# Editing an antibody Fv against a TRAM domain-containing protein

The target, a TRAM domain-containing protein from uncultured Enorma sp.: MKLTIERMAYGPDAVARTPEGKTVFVRGGVAGDVVEAAIDSEEKSLIHAHVERVLEPSPDRVEPPCPFVGICGG

The starting Fv: VH: QVQLVQSGSEVKKPGASVKVSCKASGYDFKINGTSWVRQAPGQGLEWMGWILAFIDSTKYGNNLQGRVTVTTDTSTATAYMEVRSLTSDDTAVYYCARDNFVTDPDGIDVWGQGTLVTVSS VL: DVVMTQSPLSLPVTLGQPASISCRSSQSLVSVLGNTYLNWFQQRPGQSPRRLIYKVSNRVSGVPDRFSGSGSGTTFTLKISRVEAEDVGIYYCMQNLHFPPTFGQGTKVEIK

Folding the sequences together gives this model.
Amino acid sequence: MKLTIERMAYGPDAVARTPEGKTVFVRGGVAGDVVEAAIDSEEKSLIHAHVERVLEPSPDRVEPPCPFVGICGG
Amino acid sequence: QVQLVQSGSEVKKPGASVKVSCKASGYDFKINGTSWVRQAPGQGLEWMGWILAFIDSTKYGNNLQGRVTVTTDTSTATAYMEVRSLTSDDTAVYYCARDNFVTDPDGIDVWGQGTLVTVSS
Amino acid sequence: DVVMTQSPLSLPVTLGQPASISCRSSQSLVSVLGNTYLNWFQQRPGQSPRRLIYKVSNRVSGVPDRFSGSGSGTTFTLKISRVEAEDVGIYYCMQNLHFPPTFGQGTKVEIK
Repeated sequence: MKLTIERMAYGPDAVARTPEGKTVFVRGGVAGDVVEAAIDSEEKSLIHAHVERVLEPSPDRVEPPCPFVGICGG
Repeated sequence: QVQLVQSGSEVKKPGASVKVSCKASGYDFKINGTSWVRQAPGQGLEWMGWILAFIDSTKYGNNLQGRVTVTTDTSTATAYMEVRSLTSDDTAVYYCARDNFVTDPDGIDVWGQGTLVTVSS
Repeated sequence: DVVMTQSPLSLPVTLGQPASISCRSSQSLVSVLGNTYLNWFQQRPGQSPRRLIYKVSNRVSGVPDRFSGSGSGTTFTLKISRVEAEDVGIYYCMQNLHFPPTFGQGTKVEIK
């Protein structure tokens, strides 16, 4: 799914929303990114996903020093 | 009715640890986060960290120097917060709060009653 | 961390008169989608905080309409149109756009 990452205020994962307003926690995302994400698990009100590809990187994006994207906090 | 009930007050010596429990009721605990916020006597609110079981994730504030651990037990709908290596500067009321991801508005919306932790020699 | 600065820190008010509390953030609280993540909390004496306002100006269900929020970007205001005795307490602004979430220092409202 294509997502725009909105914020980081909720800790280790980034926050986006579906067009229907459903909350998506996206591992490996940074606020301002437009990404292609794969769903890891889904509830009626929430999705957990991970970034497969960054389509449009945020100007604020900083590459993590850790080689394991989605494992290191950030 | 959404409710968070915390464990009772504690008195600790410097160097000890404290573990505060927070029992949730009236909502789906697995898909709603729990934030921890403390308030030193006469001071403001300081966010400490949070946990969300659905994404198996924890995160901590930058000022806690790795001394805090938060956990959950989803079978009892209970969150825990532990502070290690206590000093007198850790004397505070510790709050848990629901960090709502299920309904609008999202965010910190319901607070526990607070747990006073006093650290004295 | 985003610094939230409140003014005044102490606000003695006359019962029935308006009160106004300012909050300034060190960074914009507007997301790339145009949402502004600024909240107001009230802490009455001896009680836990409760949320009054979310996304700048939206009252939480059950909050009296004498409370209103306004502002944009980095500058925000909480107003109480007619202060009542039950409004005594400490008021905090809080941002939850940037990690970590951060609170202002608090504004103590008292009846003089």

The site spans target strand residues including E6, R7, F25 and L46, plus the loop around Y10. HC and LC mark the antibody's heavy and light chains, each numbered sequentially.

All structures and binding outcomes here are computed, not measured. Each trial edits the best design so far, called the parent, and is compared with it.

## Trial 1: HC S57L and LC N96W

Problem: HC S57 in CDR-H2 has no steady contact, and LC N96 in CDR-L3 grazes target R7 and Y10. What do leucine and tryptophan do here?

Solution: They bring a large predicted loss and are dropped. No reliable bound structure emerges. Added bulk may crowd the interface, but neither edit can be singled out.

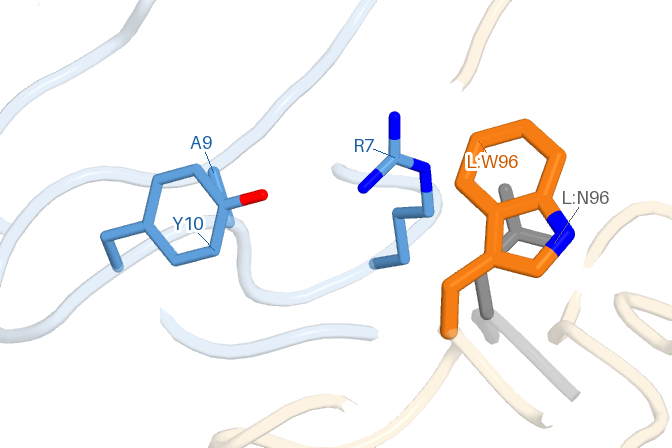
LC N96W near target R7, A9 and Y10, with the old side chain gray, the new one orange and target residues blue. Here and below, any dashes link polar atoms that lie close in one sampled model; some don't hold up in repeat predictions, and the text doesn't count them.

## Trial 2: LC L33R and LC Y37Q

Problem: In CDR-L1, LC L33 lies against target T4 and E6, while LC Y37 hydrogen-bonds to E6 and touches R7. Can arginine and glutamine take over?

Solution: Predicted binding falls sharply, and the parent stays. The complex is too uncertain to show new contacts, though losing the tyrosine's bond may contribute.

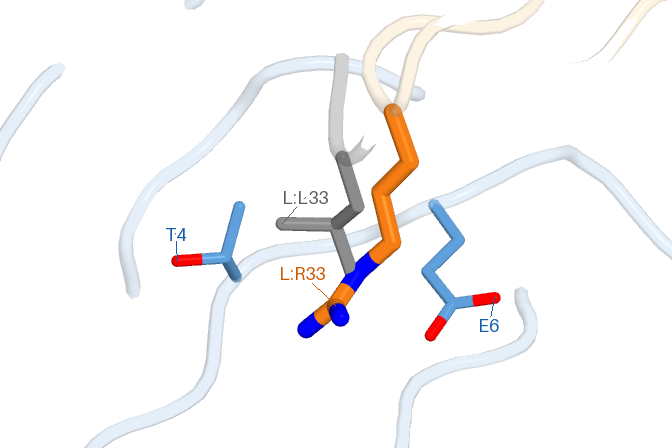
LC L33R near target T4 and E6.

## Trial 3: HC F54R and HC D99M

Problem: HC F54 in CDR-H2 nestles among target S41, E43, L46, I47 and H48, and HC D99 in CDR-H3 touches Y10. How do arginine and methionine fare?

Solution: The pair is rejected after a large predicted loss, with no dependable binding arrangement. Arginine may suit that partly hydrophobic patch poorly, but the two effects cannot be separated.

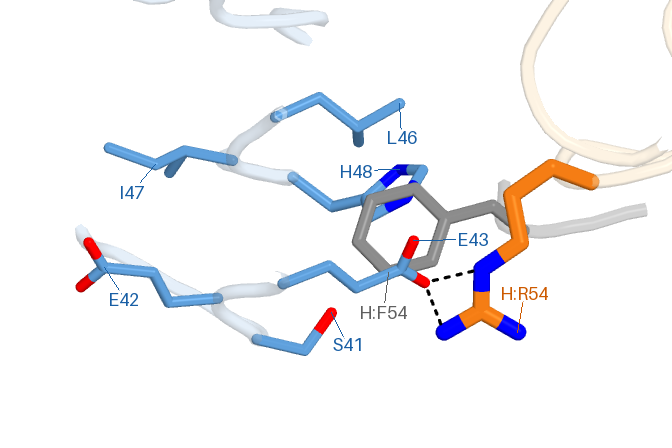
HC F54R near target S41, E43, L46, I47 and H48.

## Trial 4: HC K59L

Problem: HC K59 in CDR-H2 rests on target G11. What happens when leucine replaces this charged residue?

Solution: The result is a predicted gain, and this design becomes the parent. Leucine meets target Y10, while HC W50 adds contact with F25 and HC F101 with T23. Packing against the tyrosine probably helps.

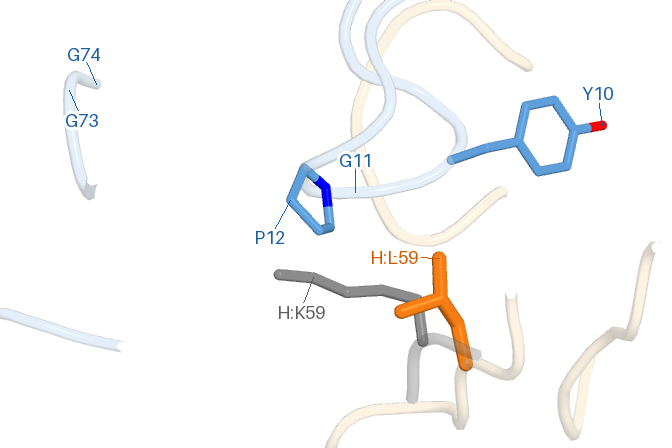
HC K59L near target Y10, G11 and P12.

## Trial 5: LC L33T and LC Y37Q

Problem: LC L33 contacts target T4 and E6, and LC Y37 bonds to E6 and touches R7. What if threonine accompanies the glutamine?

Solution: A predicted loss follows, so neither is kept. Threonine retains only E6, glutamine just brushes R7, and HC F101 loses target T23. A weaker hold on E6 is a plausible cause, though neither edit is isolated.

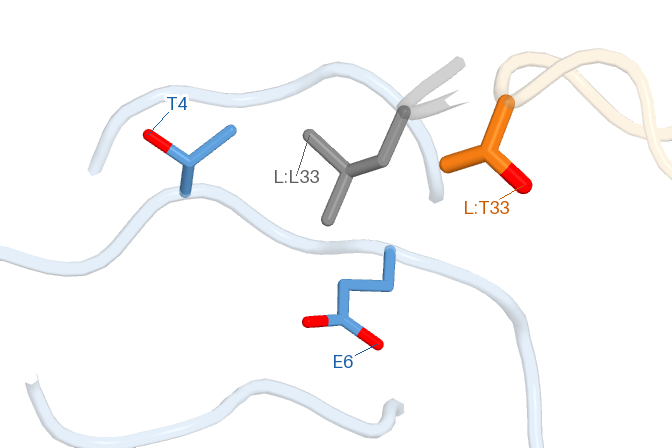
LC L33T near target T4 and E6.

## Trial 6: LC F99P

Problem: LC F99 in CDR-L3 sits against target A9 and Y10. How does proline compare?

Solution: Proline gives a predicted gain and is carried forward. It contacts target M8 and Y10, and HC F101 adds R7, A9 and V15, although HC W50 and HC F54 shed some contacts. The compact, rigid ring may let the target loop settle closer.

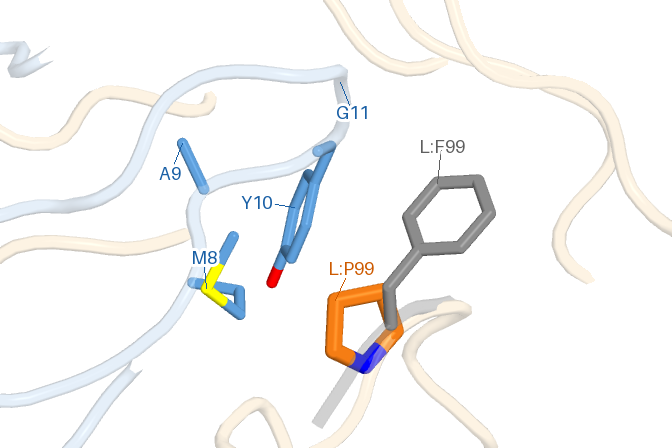
LC F99P near target M8, A9, Y10 and G11.

## Trial 7: HC I31T

Problem: HC I31 in CDR-H1 leans on target E43 and L46. Does a smaller, polar threonine matter?

Solution: Predicted binding is essentially unchanged, and the parent stays. Threonine keeps both contacts, probably because it shares isoleucine's branched shape.

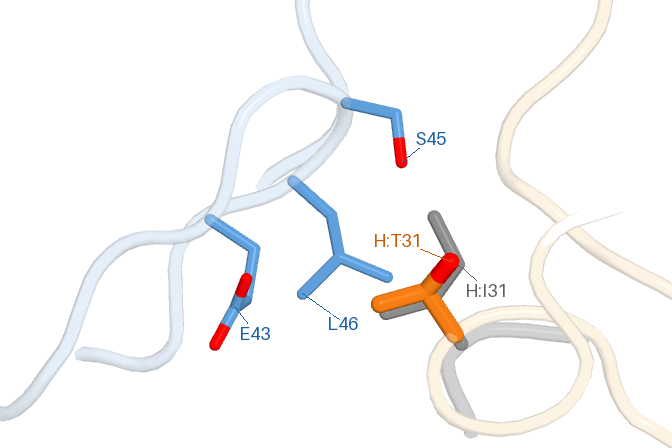
HC I31T near target E43, S45 and L46.

## Trial 8: LC Y37E

Problem: LC Y37 touches target R7 and hydrogen-bonds to E6. What does glutamate do between these opposite charges?

Solution: It produces a predicted loss and is discarded. A salt bridge to R7 forms, but LC positions 31, 35 and 37 all lose their hydrogen bonds to E6. That network seems worth more than the bridge, and the new acid may also repel E6.

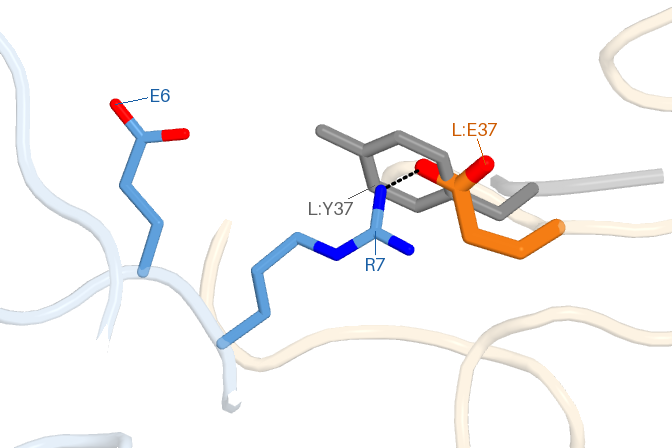
LC Y37E near target E6 and R7.

## Trial 9: HC L59N

Problem: HC L59 lies against target Y10. What changes with asparagine, similar in size but polar?

Solution: The prediction holds level, so leucine remains. Asparagine also packs against Y10 and hydrogen-bonds to its backbone. Reaching Y10 appears more important here than being hydrophobic.

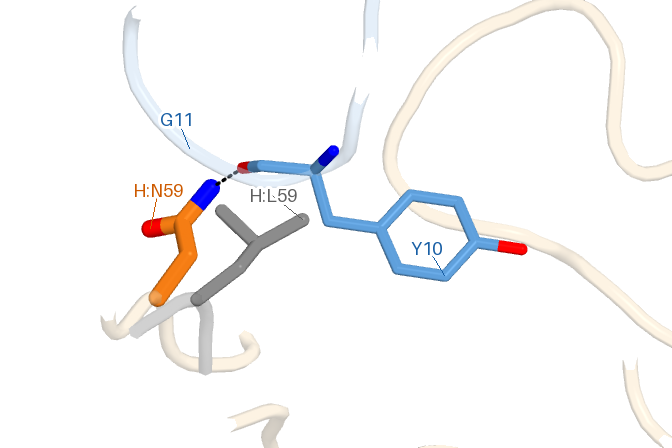
HC L59N near target Y10 and G11.

## Trial 10: LC P99T

Problem: LC P99 meets target M8 and Y10. How does threonine behave in its place?

Solution: The outcome is a predicted loss, and proline stays. Threonine only skims target M8, A9 and Y10. Being smaller than phenylalanine is apparently not enough, so proline's shape or stiffness probably matters.

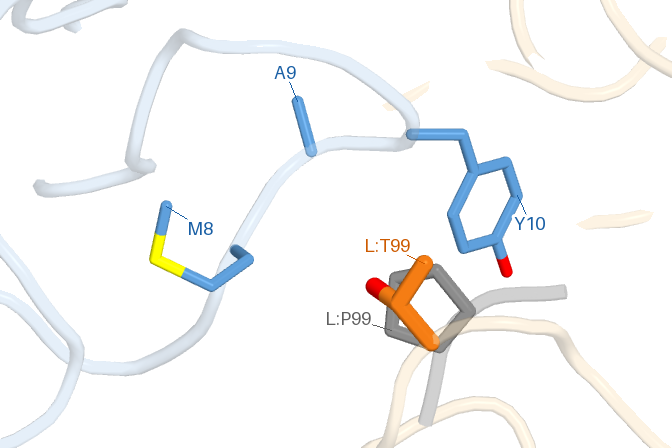
LC P99T near target M8, A9 and Y10.

## Trial 11: LC S31L

Problem: LC S31 in CDR-L1 hydrogen-bonds to target E6. What comes of trading its hydroxyl for leucine's hydrocarbon?

Solution: Leucine is set aside after a predicted loss. It reaches target R7 and A31 but cannot make the E6 bond, and LC V32 loses E6 and G32. The new packing seemingly fails to repay those losses.

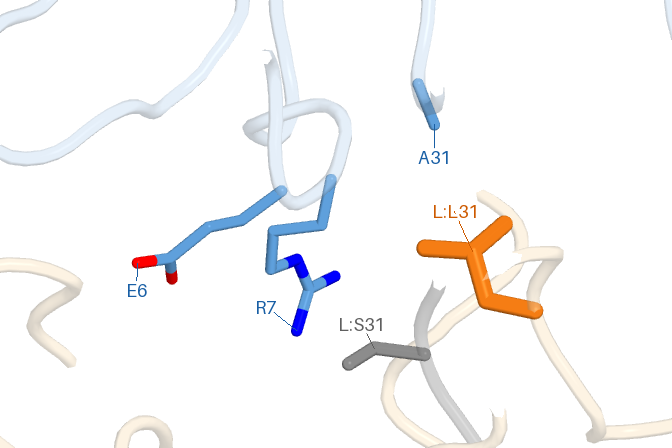
LC S31L near target E6, R7 and A31.

## Trial 12: HC F101D

Problem: HC F101 in CDR-H3 touches target R7, A9, Y10, V15 and F25, with backbone bonds to R17 and T23. Does aspartate suit a spot near two arginines?

Solution: The predicted loss is large, and phenylalanine stays. Only the F25 contact and T23 bond survive. A short, charged side chain probably cannot fill this largely nonpolar space.

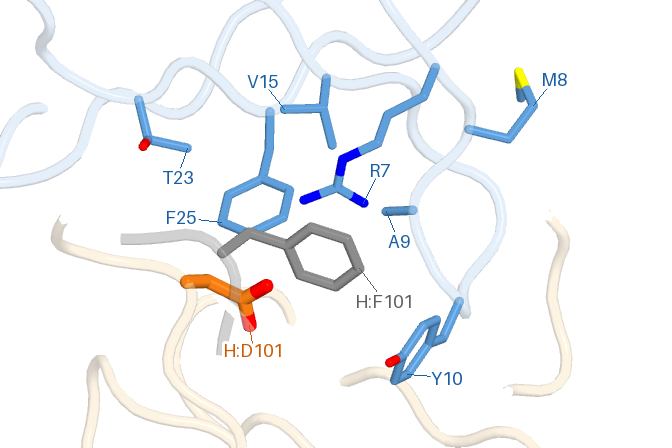
HC F101D near target R7, A9, Y10, V15, T23 and F25.

## Trial 13: HC T58V

Problem: HC T58 in CDR-H2 has only marginal contact with target Y10 and G11. What does valine change?

Solution: It makes no appreciable predicted difference and is not adopted. Valine is equally peripheral, so the hydroxyl likely contributes little.

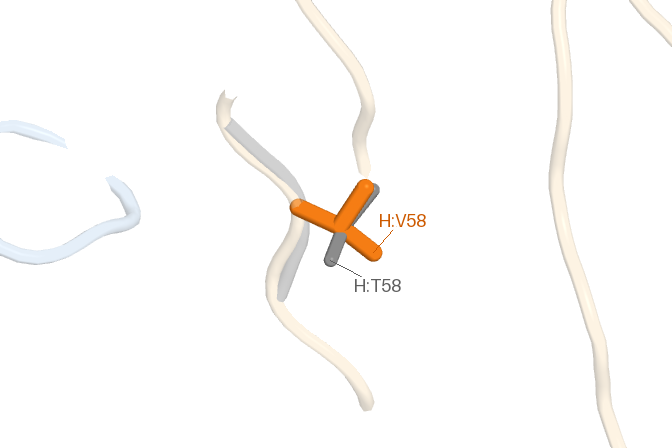
HC T58V, with no target residue close enough to be drawn.

## Trial 14: LC L33F

Problem: In this parent, LC L33 touches only target E6. What effect does a phenylalanine ring have?

Solution: Predicted binding stays about even, and leucine is retained. The ring keeps E6 and adds target T4, a contact that apparently counts for little.

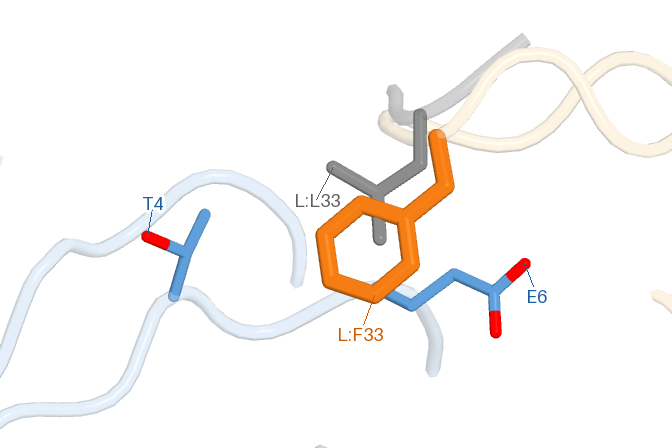
LC L33F near target T4 and E6.

## Trial 15: LC S31V

Problem: LC S31 both touches and bonds to target E6. How does valine, smaller than the leucine tried earlier, fare?

Solution: It too gives a predicted loss, leaving serine in place. Valine hardly reaches E6, and LC V32 and LC Y37 stop packing against it. Both substitutions remove the hydroxyl, suggesting that its hydrogen bond matters.

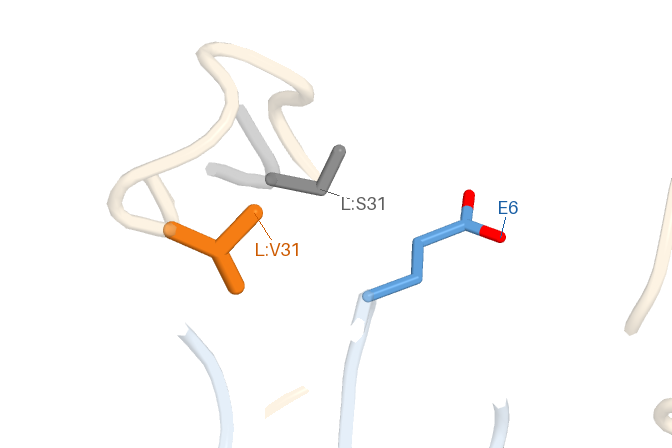
LC S31V near target E6.

## Trial 16: HC I31T and HC S57G

Problem: HC I31 contacts target E43 and L46, and HC S57 now hydrogen-bonds to the backbone of Y10. What do threonine and glycine do together?

Solution: They deliver a predicted gain, and both enter the parent. Threonine keeps its contacts, while glycine has no steady ones. HC L59 gains a backbone-to-backbone bond with target Y10, and HC T103 bonds to R17. Since HC I31T alone was neutral on the same parent, the glycine, alone or with threonine, is the likely cause, perhaps by letting CDR-H2 relax.

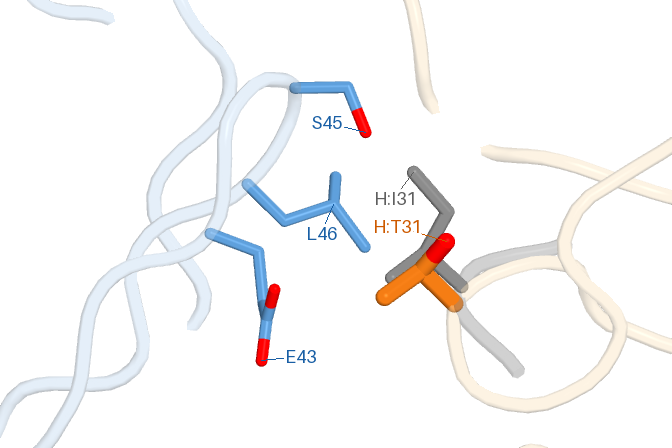
HC I31T near target E43, S45 and L46.

## Trial 17: LC L97D

Problem: LC L97 in CDR-L3 lies along target R7. What does aspartate make of that positive neighbour?

Solution: A predicted loss results, and the edit is dropped. Aspartate only grazes R7 and M8, without a salt bridge, and the new bonds from HC L59 and HC T103 disappear. Leucine's packing against the arginine probably serves better than an unpaired charge.

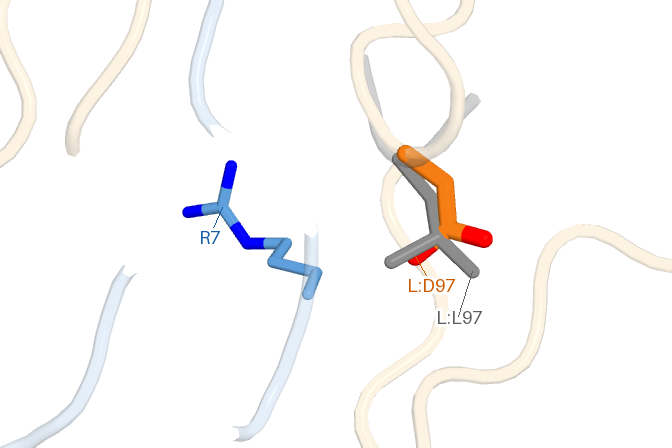
LC L97D near target R7.

## The final design

The best design comes from trial 16 and carries HC I31T, HC S57G, HC K59L and LC F99P. It shows a large predicted gain over the start, with a confidently modelled interface.

Its sequence: VH: QVQLVQSGSEVKKPGASVKVSCKASGYDFKTNGTSWVRQAPGQGLEWMGWILAFIDGTLYGNNLQGRVTVTTDTSTATAYMEVRSLTSDDTAVYYCARDNFVTDPDGIDVWGQGTLVTVSS VL: DVVMTQSPLSLPVTLGQPASISCRSSQSLVSVLGNTYLNWFQQRPGQSPRRLIYKVSNRVSGVPDRFSGSGSGTTFTLKISRVEAEDVGIYYCMQNLHPPPTFGQGTKVEIK

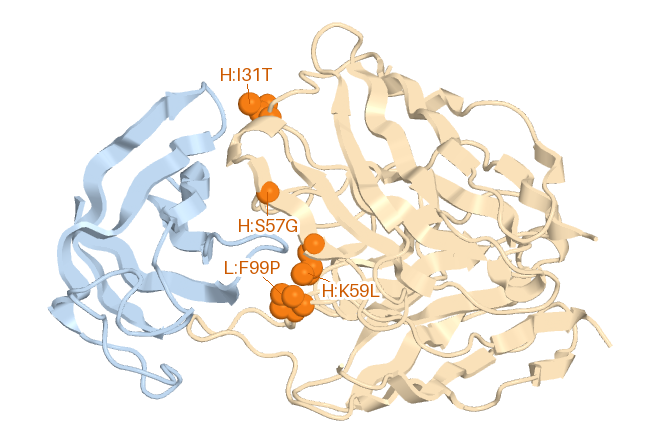
The whole final complex, with the target pale blue, the binder pale orange and side chains that differ from the start as orange spheres.

## What this target wants from a binder

The predictions favor an aromatic side chain at HC 101, filling the space among target R7, A9, Y10, V15 and F25. Around target E6 they favor the hydrogen-bond donors LC S31, N35 and Y37. Near target Y10, they favor proline at LC 99, leucine or asparagine at HC 59, and probably glycine at HC 57.

HC F54 and HC I55 cover the target surface around F25, L46 and H48, although neither was tested alone. Target R7 takes a salt bridge from HC D106 and packing from LC L97. HC 31, HC 58 and LC 33 tolerate the conservative single edits tried.

The predictions argue against nonpolar replacements for LC S31, and against acids at HC 101, LC 37 or LC 97. Even beside an arginine, a new negative charge is disfavored at these positions, where it displaces existing packing or hydrogen bonds.